Designing a minibinder for a bifunctional aldehyde dehydrogenase/enoyl-CoA hydratase

Target, from Alphaproteobacteria: MKDVLRTTGFYFDEVEIGARFETRSRTVTEADLVGFCNLMWMTESLFTDTEHARDGAAAHGRVVPGVMVYAMAEGLLTHTMEGTGLAFLHADFSVKGPTFVGDTIHVEVEIIEARLTSRPGRGLVRSRNRVLKADGSECIVYEPLRMLRQLNATQ

Starting binder: SEVIIELSVPKSDPRQQRILFLRALDLALRFGNGHVSVWFYFDDDYLRVRLRFPVRDDDPRRIRLH

Folding the sequences together gives this model.
């Protein structure tokens, strides 16, 4: 009988500094923007008025809030922490450029810190998450510090 | 200058937690010129979030931070 395939995310034991992976891509749609802005009550013309950006830096389209880009990135990454992510402790965020409706994004992740603490059964992992458009330009970069469960809970 | 925003959100309301955090992060990113550091910590009944971001002395929007 073949082994059962796991659907959990990464345990702390499975990550190492310098490890890299990428998510699948997702296109940002108008429905995504409208839904997010309605839920969050983000009613500024920058997000809701296609003519607002005529005279500004977003003249080529309706801009997507940076926090929406972050939320979509976390959605693309959910499986990497399923059942193994214990806490989100810290993050540095950097907005790198505008994201527009119609952009297709994905996340490149590099593990940049991995260490045990005095608490058994878990370790701390920091990654660099680059949210990229199809042309390779960066939307945001953030560096979350997360606590992950150890596969061997006795350490 | 740096600005610190601290909020406390009841653990019993996880949807409110996410909405309030994202609104605070949006505000902080706009005032911090796209740069924010965020810390999460917990007490018995609350998730506490501290957002720390720079504000330039010549930023015309900083009048709301006095």
């Amino acid at each position: 009988m073949k082994d059962v395939l796991r659907t959990t995310g990464f345990y702390f034991d499975e990550v190492e500094i310098g490890a890299r992976f990428e998510t699948r891509s997702r296109t940002v749609t108008e429905a995504d923007l409208v839904g997010f802005c309605n839920l969050m009550w983000m009613t500024e013309s920058l997000f809701t008025d296609t003519e607002h950006a005529r005279d500004g830096a977003a003249a080529h389209g309706r801009v997507v809030p940076g926090v929406m880009v972050y939320a979509m990135a976390e959605g693309l990454l959910t499986h990497t922490m399923e059942g193994t992510g214990l806490a989100f402790l810290h993050a540095d965020f950097s907005v790198k450029g505008p994201t527009f409706v119609g952009d297709t994004i994905h996340v490149e992740v590099e593990i940049i810190e991995a260490r045990l603490t005095s608490r058994p059964g878990r370790g701390l992992v920091r990654s660099r998450n680059r949210v990229l458009k199809a042309d390779g330009s960066e939307c945001i970069v953030y560096e979350p510090l997360r606590m992950l469960r150890q596969l061997n809970a006795t350490q | 200058s740096e600005v610190i925003i601290e909020l406390s959100v009841p653990k019993s309301d996880p949807r409110q937690q996410r909405i309030l955090f994202l609104r605070a992060l949006d505000l902080a990113l706009r005032f911090g010129n796209g740069h924010v550091s965020v810390w999460f910590y917990f007490d018995d009944d609350y998730l506490r979030v501290r957002l720390r971001f720079p504000v330039r002395d010549d930023d015309p929007r900083r009048i709301r931070l006095h």

All structures here are models, and every effect on binding is computed from them rather than measured.

1. What happens when the binder takes Phe21 to Asn, Leu29 to Phe and Arg30 to Glu? Predicted affinity falls sharply against the template, the best design so far. No reliable pose emerges. In the template's first helix, Phe21 grazes target Tyr70, Leu29 rests on Val95 and Arg30 forms a salt bridge with Glu44, which a glutamate would probably repel.

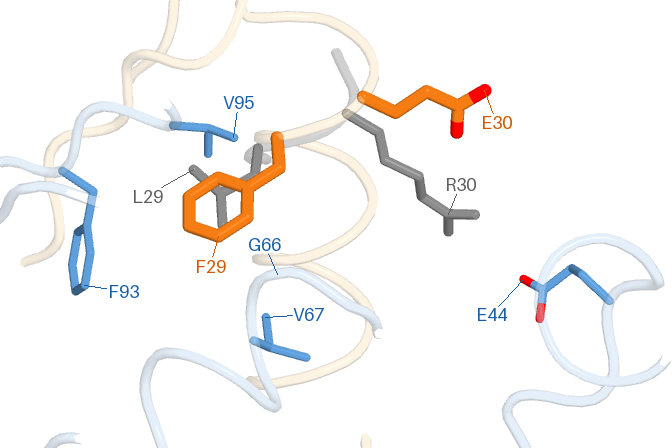
Leu29 to Phe and Arg30 to Glu near Glu44 and Val95, with old side chains gray, new ones orange and target residues blue. Dashes in these pictures mark polar contacts in a single prediction; the description keeps to bonds found in a majority of the models.

2. How about Ile19 to Val, His35 to Met and Val38 to Asn? The variant ranks worse. On the helix, the shorter Val19 loses target Leu39. On the binder's second strand, Met35 gives up a hydrogen bond to target Ser94, while polar Asn38 keeps the backbone bond to Ala91 but stops packing against Phe93.

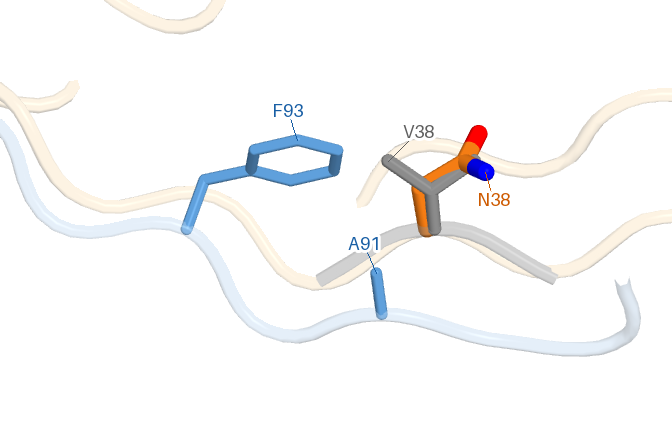
Val38 to Asn beside target Ala91 and Phe93.

3. What do Ile19 to Trp, Leu25 to Phe and Trp39 to Leu do? They are expected to reduce affinity. The pose is uncertain, but the larger rings may crowd target Leu39 and Met40 at position 19, or Val67 and Phe93 at position 25. Binder Trp39's stand-in also has less surface to offer target His90.

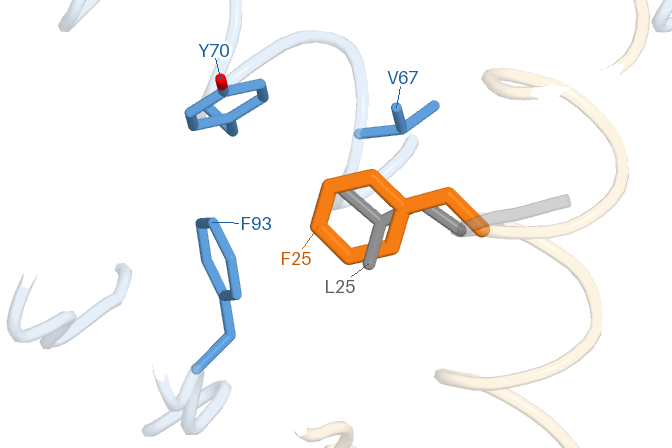
Leu25 to Phe with target Val67, Tyr70 and Phe93.

4. And Ile19 to Thr, His35 to Tyr and Trp39 to Thr? Predicted binding is weaker. Thr19 loses target Leu39, Tyr35 hydrogen-bonds to Asp92 instead of Ser94, and Thr39 only brushes His90. New packing between binder Val36 and target Phe93 apparently cannot compensate.

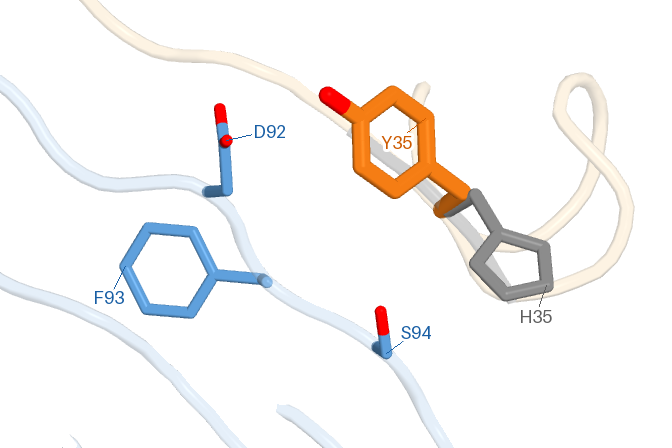
His35 to Tyr near target Asp92, Phe93 and Ser94.

5. What does Asp26 to Asn do alone? It is predicted to be harmless, with no clear gain, so the template stays. This helix position packs against target Met42 and Val67 either way. The amide removes a negative charge near target Glu44, suggesting that this repulsion costs little.

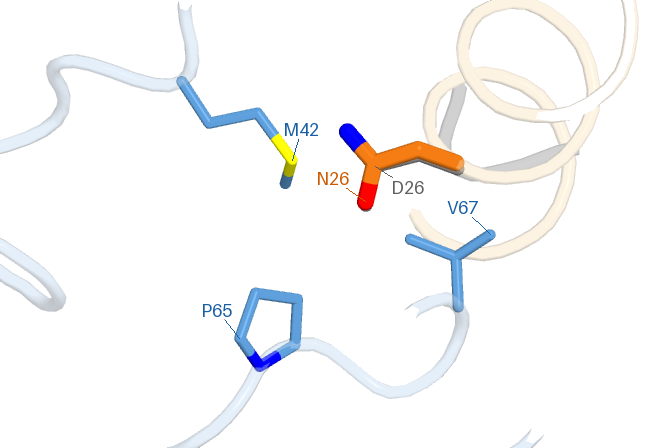
Asp26 to Asn with target Met42, Pro65 and Val67.

6. What about Arg23 to Tyr? Predicted affinity falls. Arginine's long, flexible chain lies against target Met40 and Met42, whereas tyrosine only skims Met40, perhaps because a rigid ring cannot follow that surface. Binder Ser37 also loses its hydrogen bond to target His90.

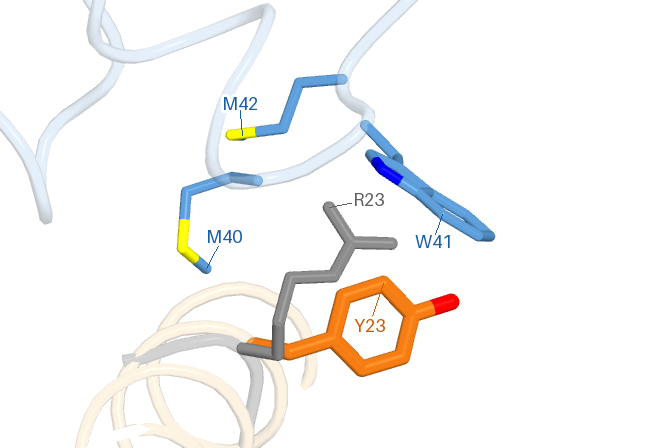
Arg23 to Tyr beside target Met40, Trp41 and Met42.

7. How do Ile19 to Tyr, Leu22 to Phe and Val38 to Arg fare? The variant ranks far worse, with no dependable pose. The template's Leu22 sits among target Phe36, Met40 and Tyr70. Added helix bulk could be responsible, as could a charge where Val38 meets the target's nonpolar Phe93.

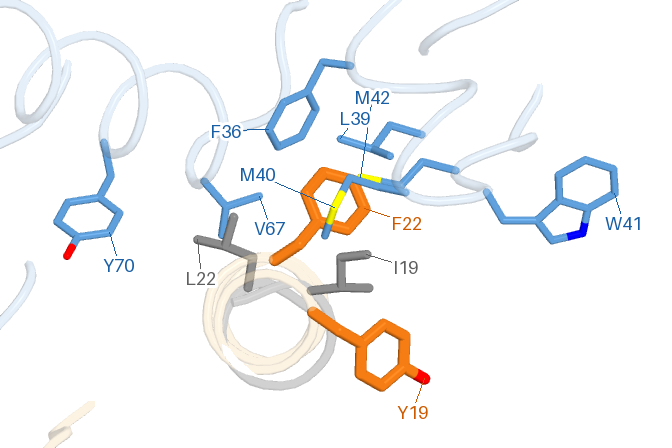
Leu22 to Phe and Ile19 to Tyr, overlaid on the template's pose, near target Phe36, Leu39, Met40 and Tyr70.

8. What comes of Gly34 to Ala? It is predicted to be harmful. This loop residue keeps its backbone hydrogen bond to target Val95 and now packs against it too, while binder His35 gains a bond to target Phe93's backbone. These contacts don't explain the loss; the loop may need a conformation that glycine adopts more easily.

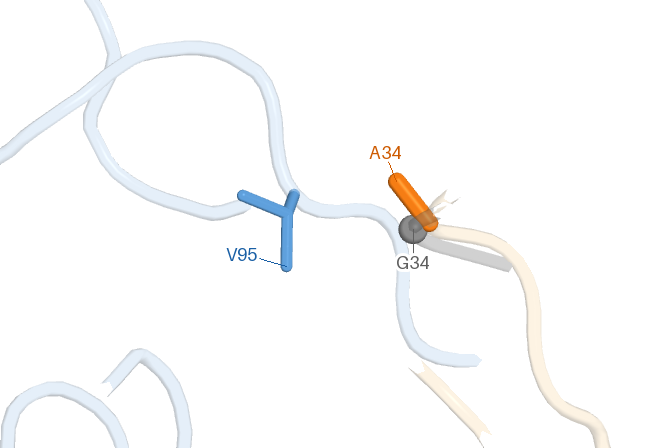
Gly34 to Ala next to target Val95.

9. What if the helix takes Phe21 to Glu, Arg23 to Tyr and Leu25 to Val? Predicted binding is much weaker, and the binder cannot be placed reliably. Tyr23 already ranks worse alone. Glu21 may add an unwelcome charge near target Tyr70, and Val25 may fall short of Val67 and Phe93.

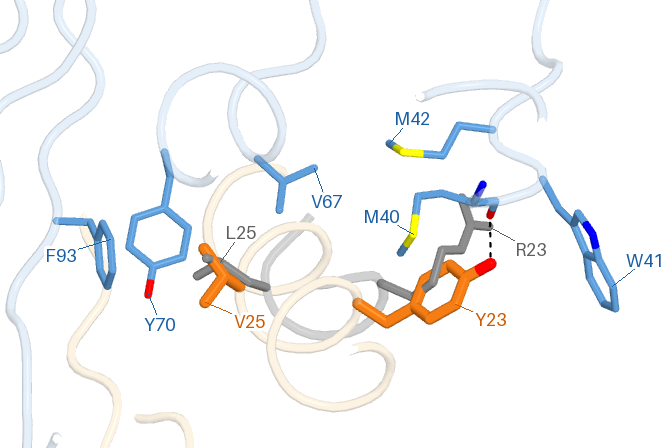
Arg23 to Tyr and Leu25 to Val near target Met40, Met42, Val67 and Phe93.

10. How about Ile19 to Leu, Leu22 to Phe and Asp26 to Trp? Together they are expected to reduce affinity. Phe22 extends to target Ala71, and Trp26 spreads onto Glu44 and Phe47. However, Leu19 loses target Leu39 and binder Arg23 leaves Met40, so the bulk may come at its neighbors' expense.

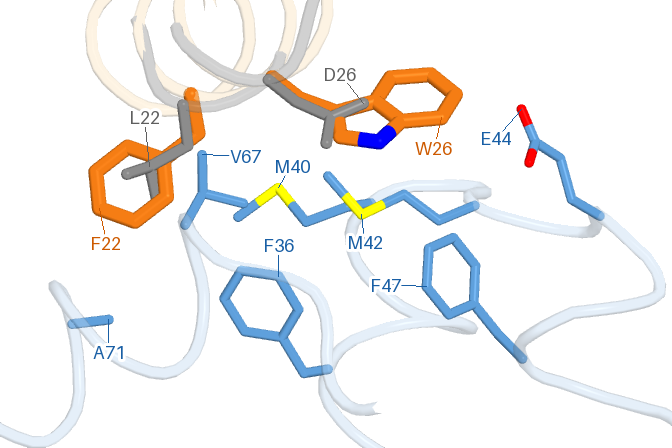
Leu22 to Phe and Asp26 to Trp with target Phe36, Met40, Glu44, Phe47 and Ala71.

11. What does Val38 to Ile do? Predicted affinity falls. The backbone bond to target Ala91 survives, but binder residues 38 and 25 both stop packing on target Phe93, which meets binder Val36 instead. Even one extra carbon seems to disturb the fit around that ring.

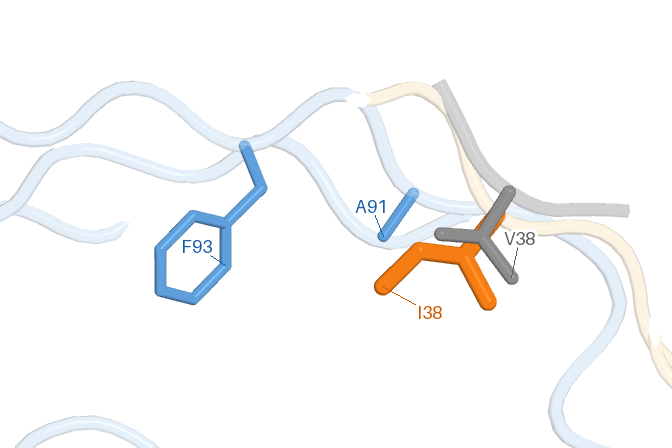
Val38 to Ile beside target Ala91 and Phe93.

12. And Glu2 to Ser, Val38 to Glu and Trp39 to Met? The variant ranks far worse and yields no trustworthy pose. Glu2, on the first strand, has no lasting target contact. Likelier causes are a charge beside target Phe93 or the removal of the ring lying against His90.

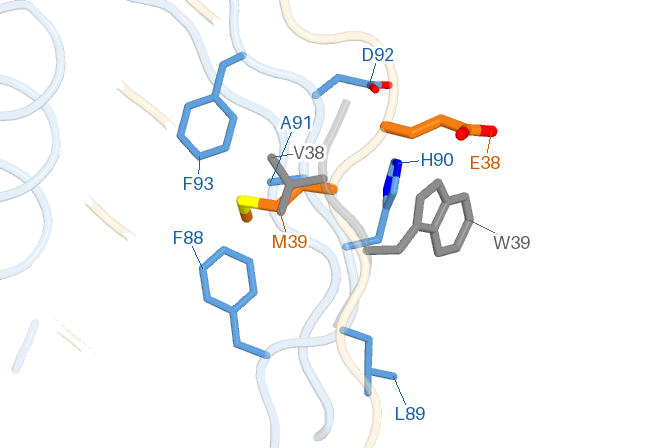
Val38 to Glu and Trp39 to Met, overlaid on the template's pose, near target His90, Ala91 and Phe93.

13. What happens with Val36 to Ala? Predicted affinity rises, and this variant becomes the template. Either residue makes a backbone hydrogen bond to target Phe93, and binder Ser37 actually loses its bond to His90. The contacts leave the gain unexplained, though a smaller side chain may let the strands settle together more easily.

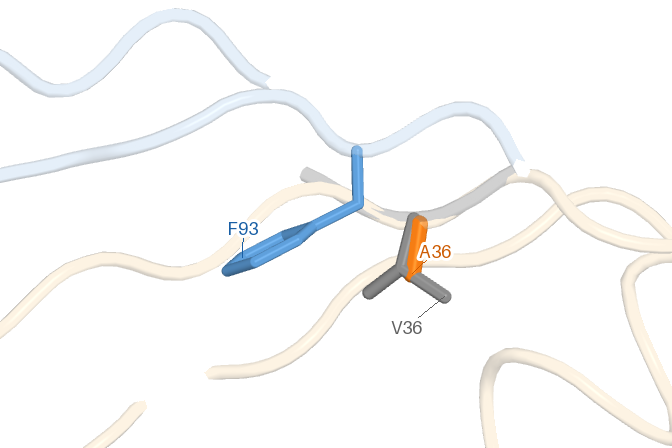
Val36 to Ala next to target Phe93.

14. What about Arg18 to Val, Asp26 to Asn and Phe31 to Glu, all on the helix? The set is predicted to be helpful and is carried forward. Positions 18 and 31 make no steady target contact, before or after. Asn26 still packs on target Met42 and Val67 without the charge near Glu44, but it makes little difference alone in variant 5, so the source of the gain is unclear.

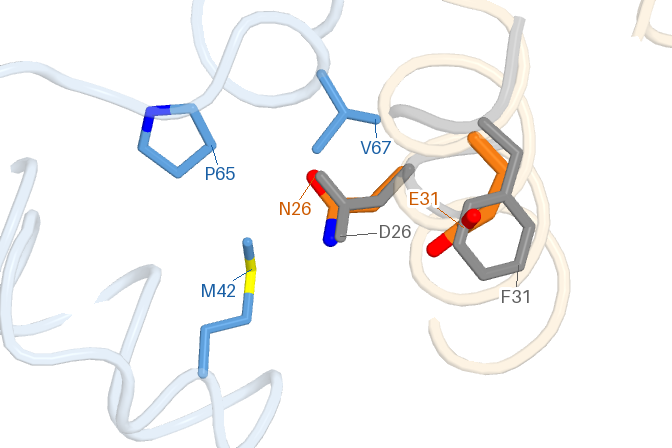
Asp26 to Asn and Phe31 to Glu, with target Met42, Pro65 and Val67.

15. How do Leu22 to Phe, His35 to Lys and Asp44 to Pro fare? Predicted binding is stronger, and all three join the template. Phe22 keeps leucine's contacts with target Phe36, Met40, Val67 and Tyr70 and adds Ala71. Lys35 drops the bond to target Ser94, and Pro44 sits in a loop without steady target contact. Fuller packing by Phe22 is a plausible reason, but it is never tested alone, and variants 7 and 10 rank worse while carrying it.

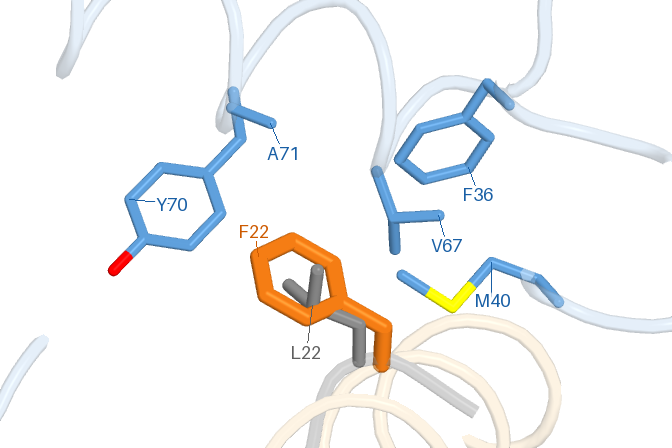
Leu22 to Phe among target Phe36, Met40, Val67, Tyr70 and Ala71.

16. What do Arg15 to Leu, Leu27 to Arg and Asp59 to Glu do? Predicted affinity holds about level, and the template stays. Helix position 15 only grazes target Leu39 with either side chain, and the other two never engage the target consistently.

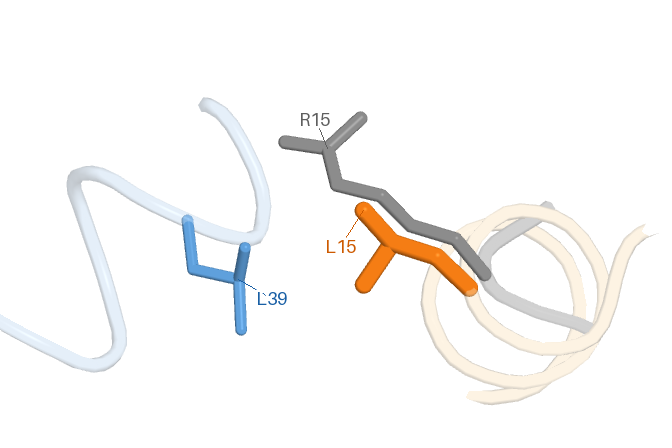
Arg15 to Leu near target Leu39.

17. And Leu47 to Phe, Val55 to Thr and Arg62 to Val? The variant ranks about the same and is not kept. These third-strand and loop positions make no sustained target contact, although binder Ser37 trades its hydrogen bond to target Asp92 for simple packing.

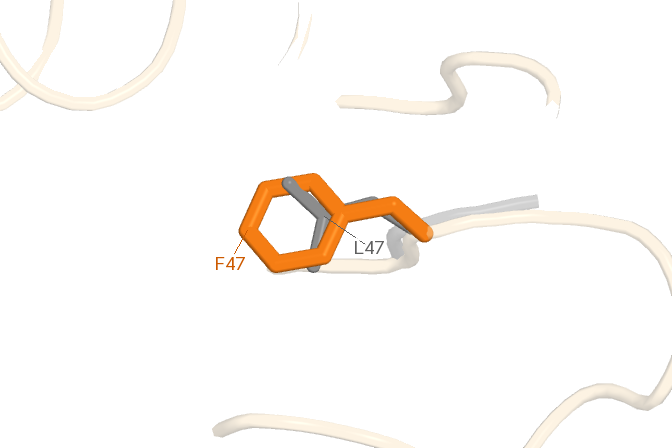
Leu47 to Phe, with no target residue close enough to draw.

18. What comes of Ile19 to Leu, Ala36 to Val and Ser37 to Asn? They are expected to reduce affinity. Asn37 bonds to target His90 as well as Asp92, but Leu19 again loses target Leu39. Val36 keeps the backbone bond to Phe93 yet undoes the gain-producing substitution of variant 13, a likely contributor.

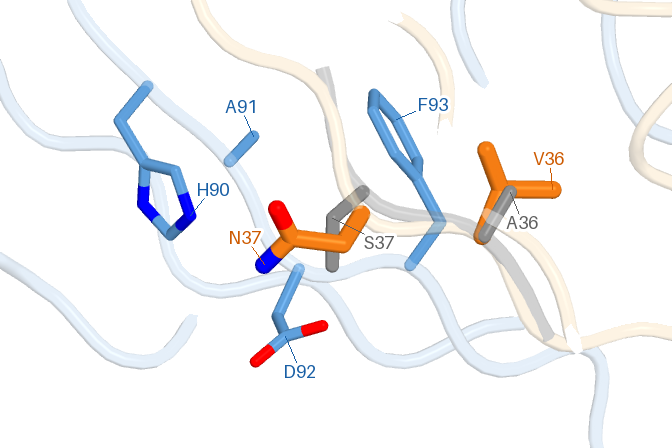
Ser37 to Asn and Ala36 to Val along target His90, Ala91, Asp92 and Phe93.

The best design overall is variant 15, which also carries the substitutions of variants 13 and 14. It ranks far better than the start and has a confidently modeled interface.

Final binder: SEVIIELSVPKSDPRQQVILFFRALNLALREGNGKASVWFYFDPDYLRVRLRFPVRDDDPRRIRLH

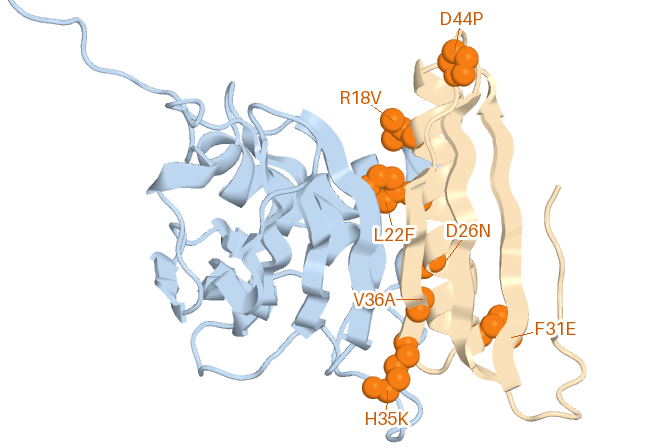
The final complex, with the target pale blue, the binder pale orange and side chains that differ from the start as orange spheres.

The predictions favor a binder that pairs a strand with the target and lays a helix across its hydrophobic patch. Binder Gly34, Ala36, Val38 and Phe40 bond through their backbones to target Val95, Phe93, Ala91 and Leu89. The preferences there are specific: glycine at 34, alanine over valine at 36 and valine at 38, where larger, polar or charged replacements all appear in lower-ranked variants. Binder Trp39 and Phe40 supply rings for target His90 and Phe88, and Ser37 a hydroxyl for Asp92.

On the helix, the models favor Ile19 against target Leu39 and Met40, Phe22 in the hydrophobic site around Phe36 and Tyr70, and leucines at 25 and 29 against Phe93 and Val95. Binder Arg23 bonds to the backbone of target Met40 and Trp41, Asn26 fits against Met42 and Val67, and Arg30 pairs with Glu44. Avoid tyrosine at 23 and, on the weaker evidence of combined substitutions, replacing Ile19, shrinking Trp39, adding bulk at 26 or putting an acid at 30.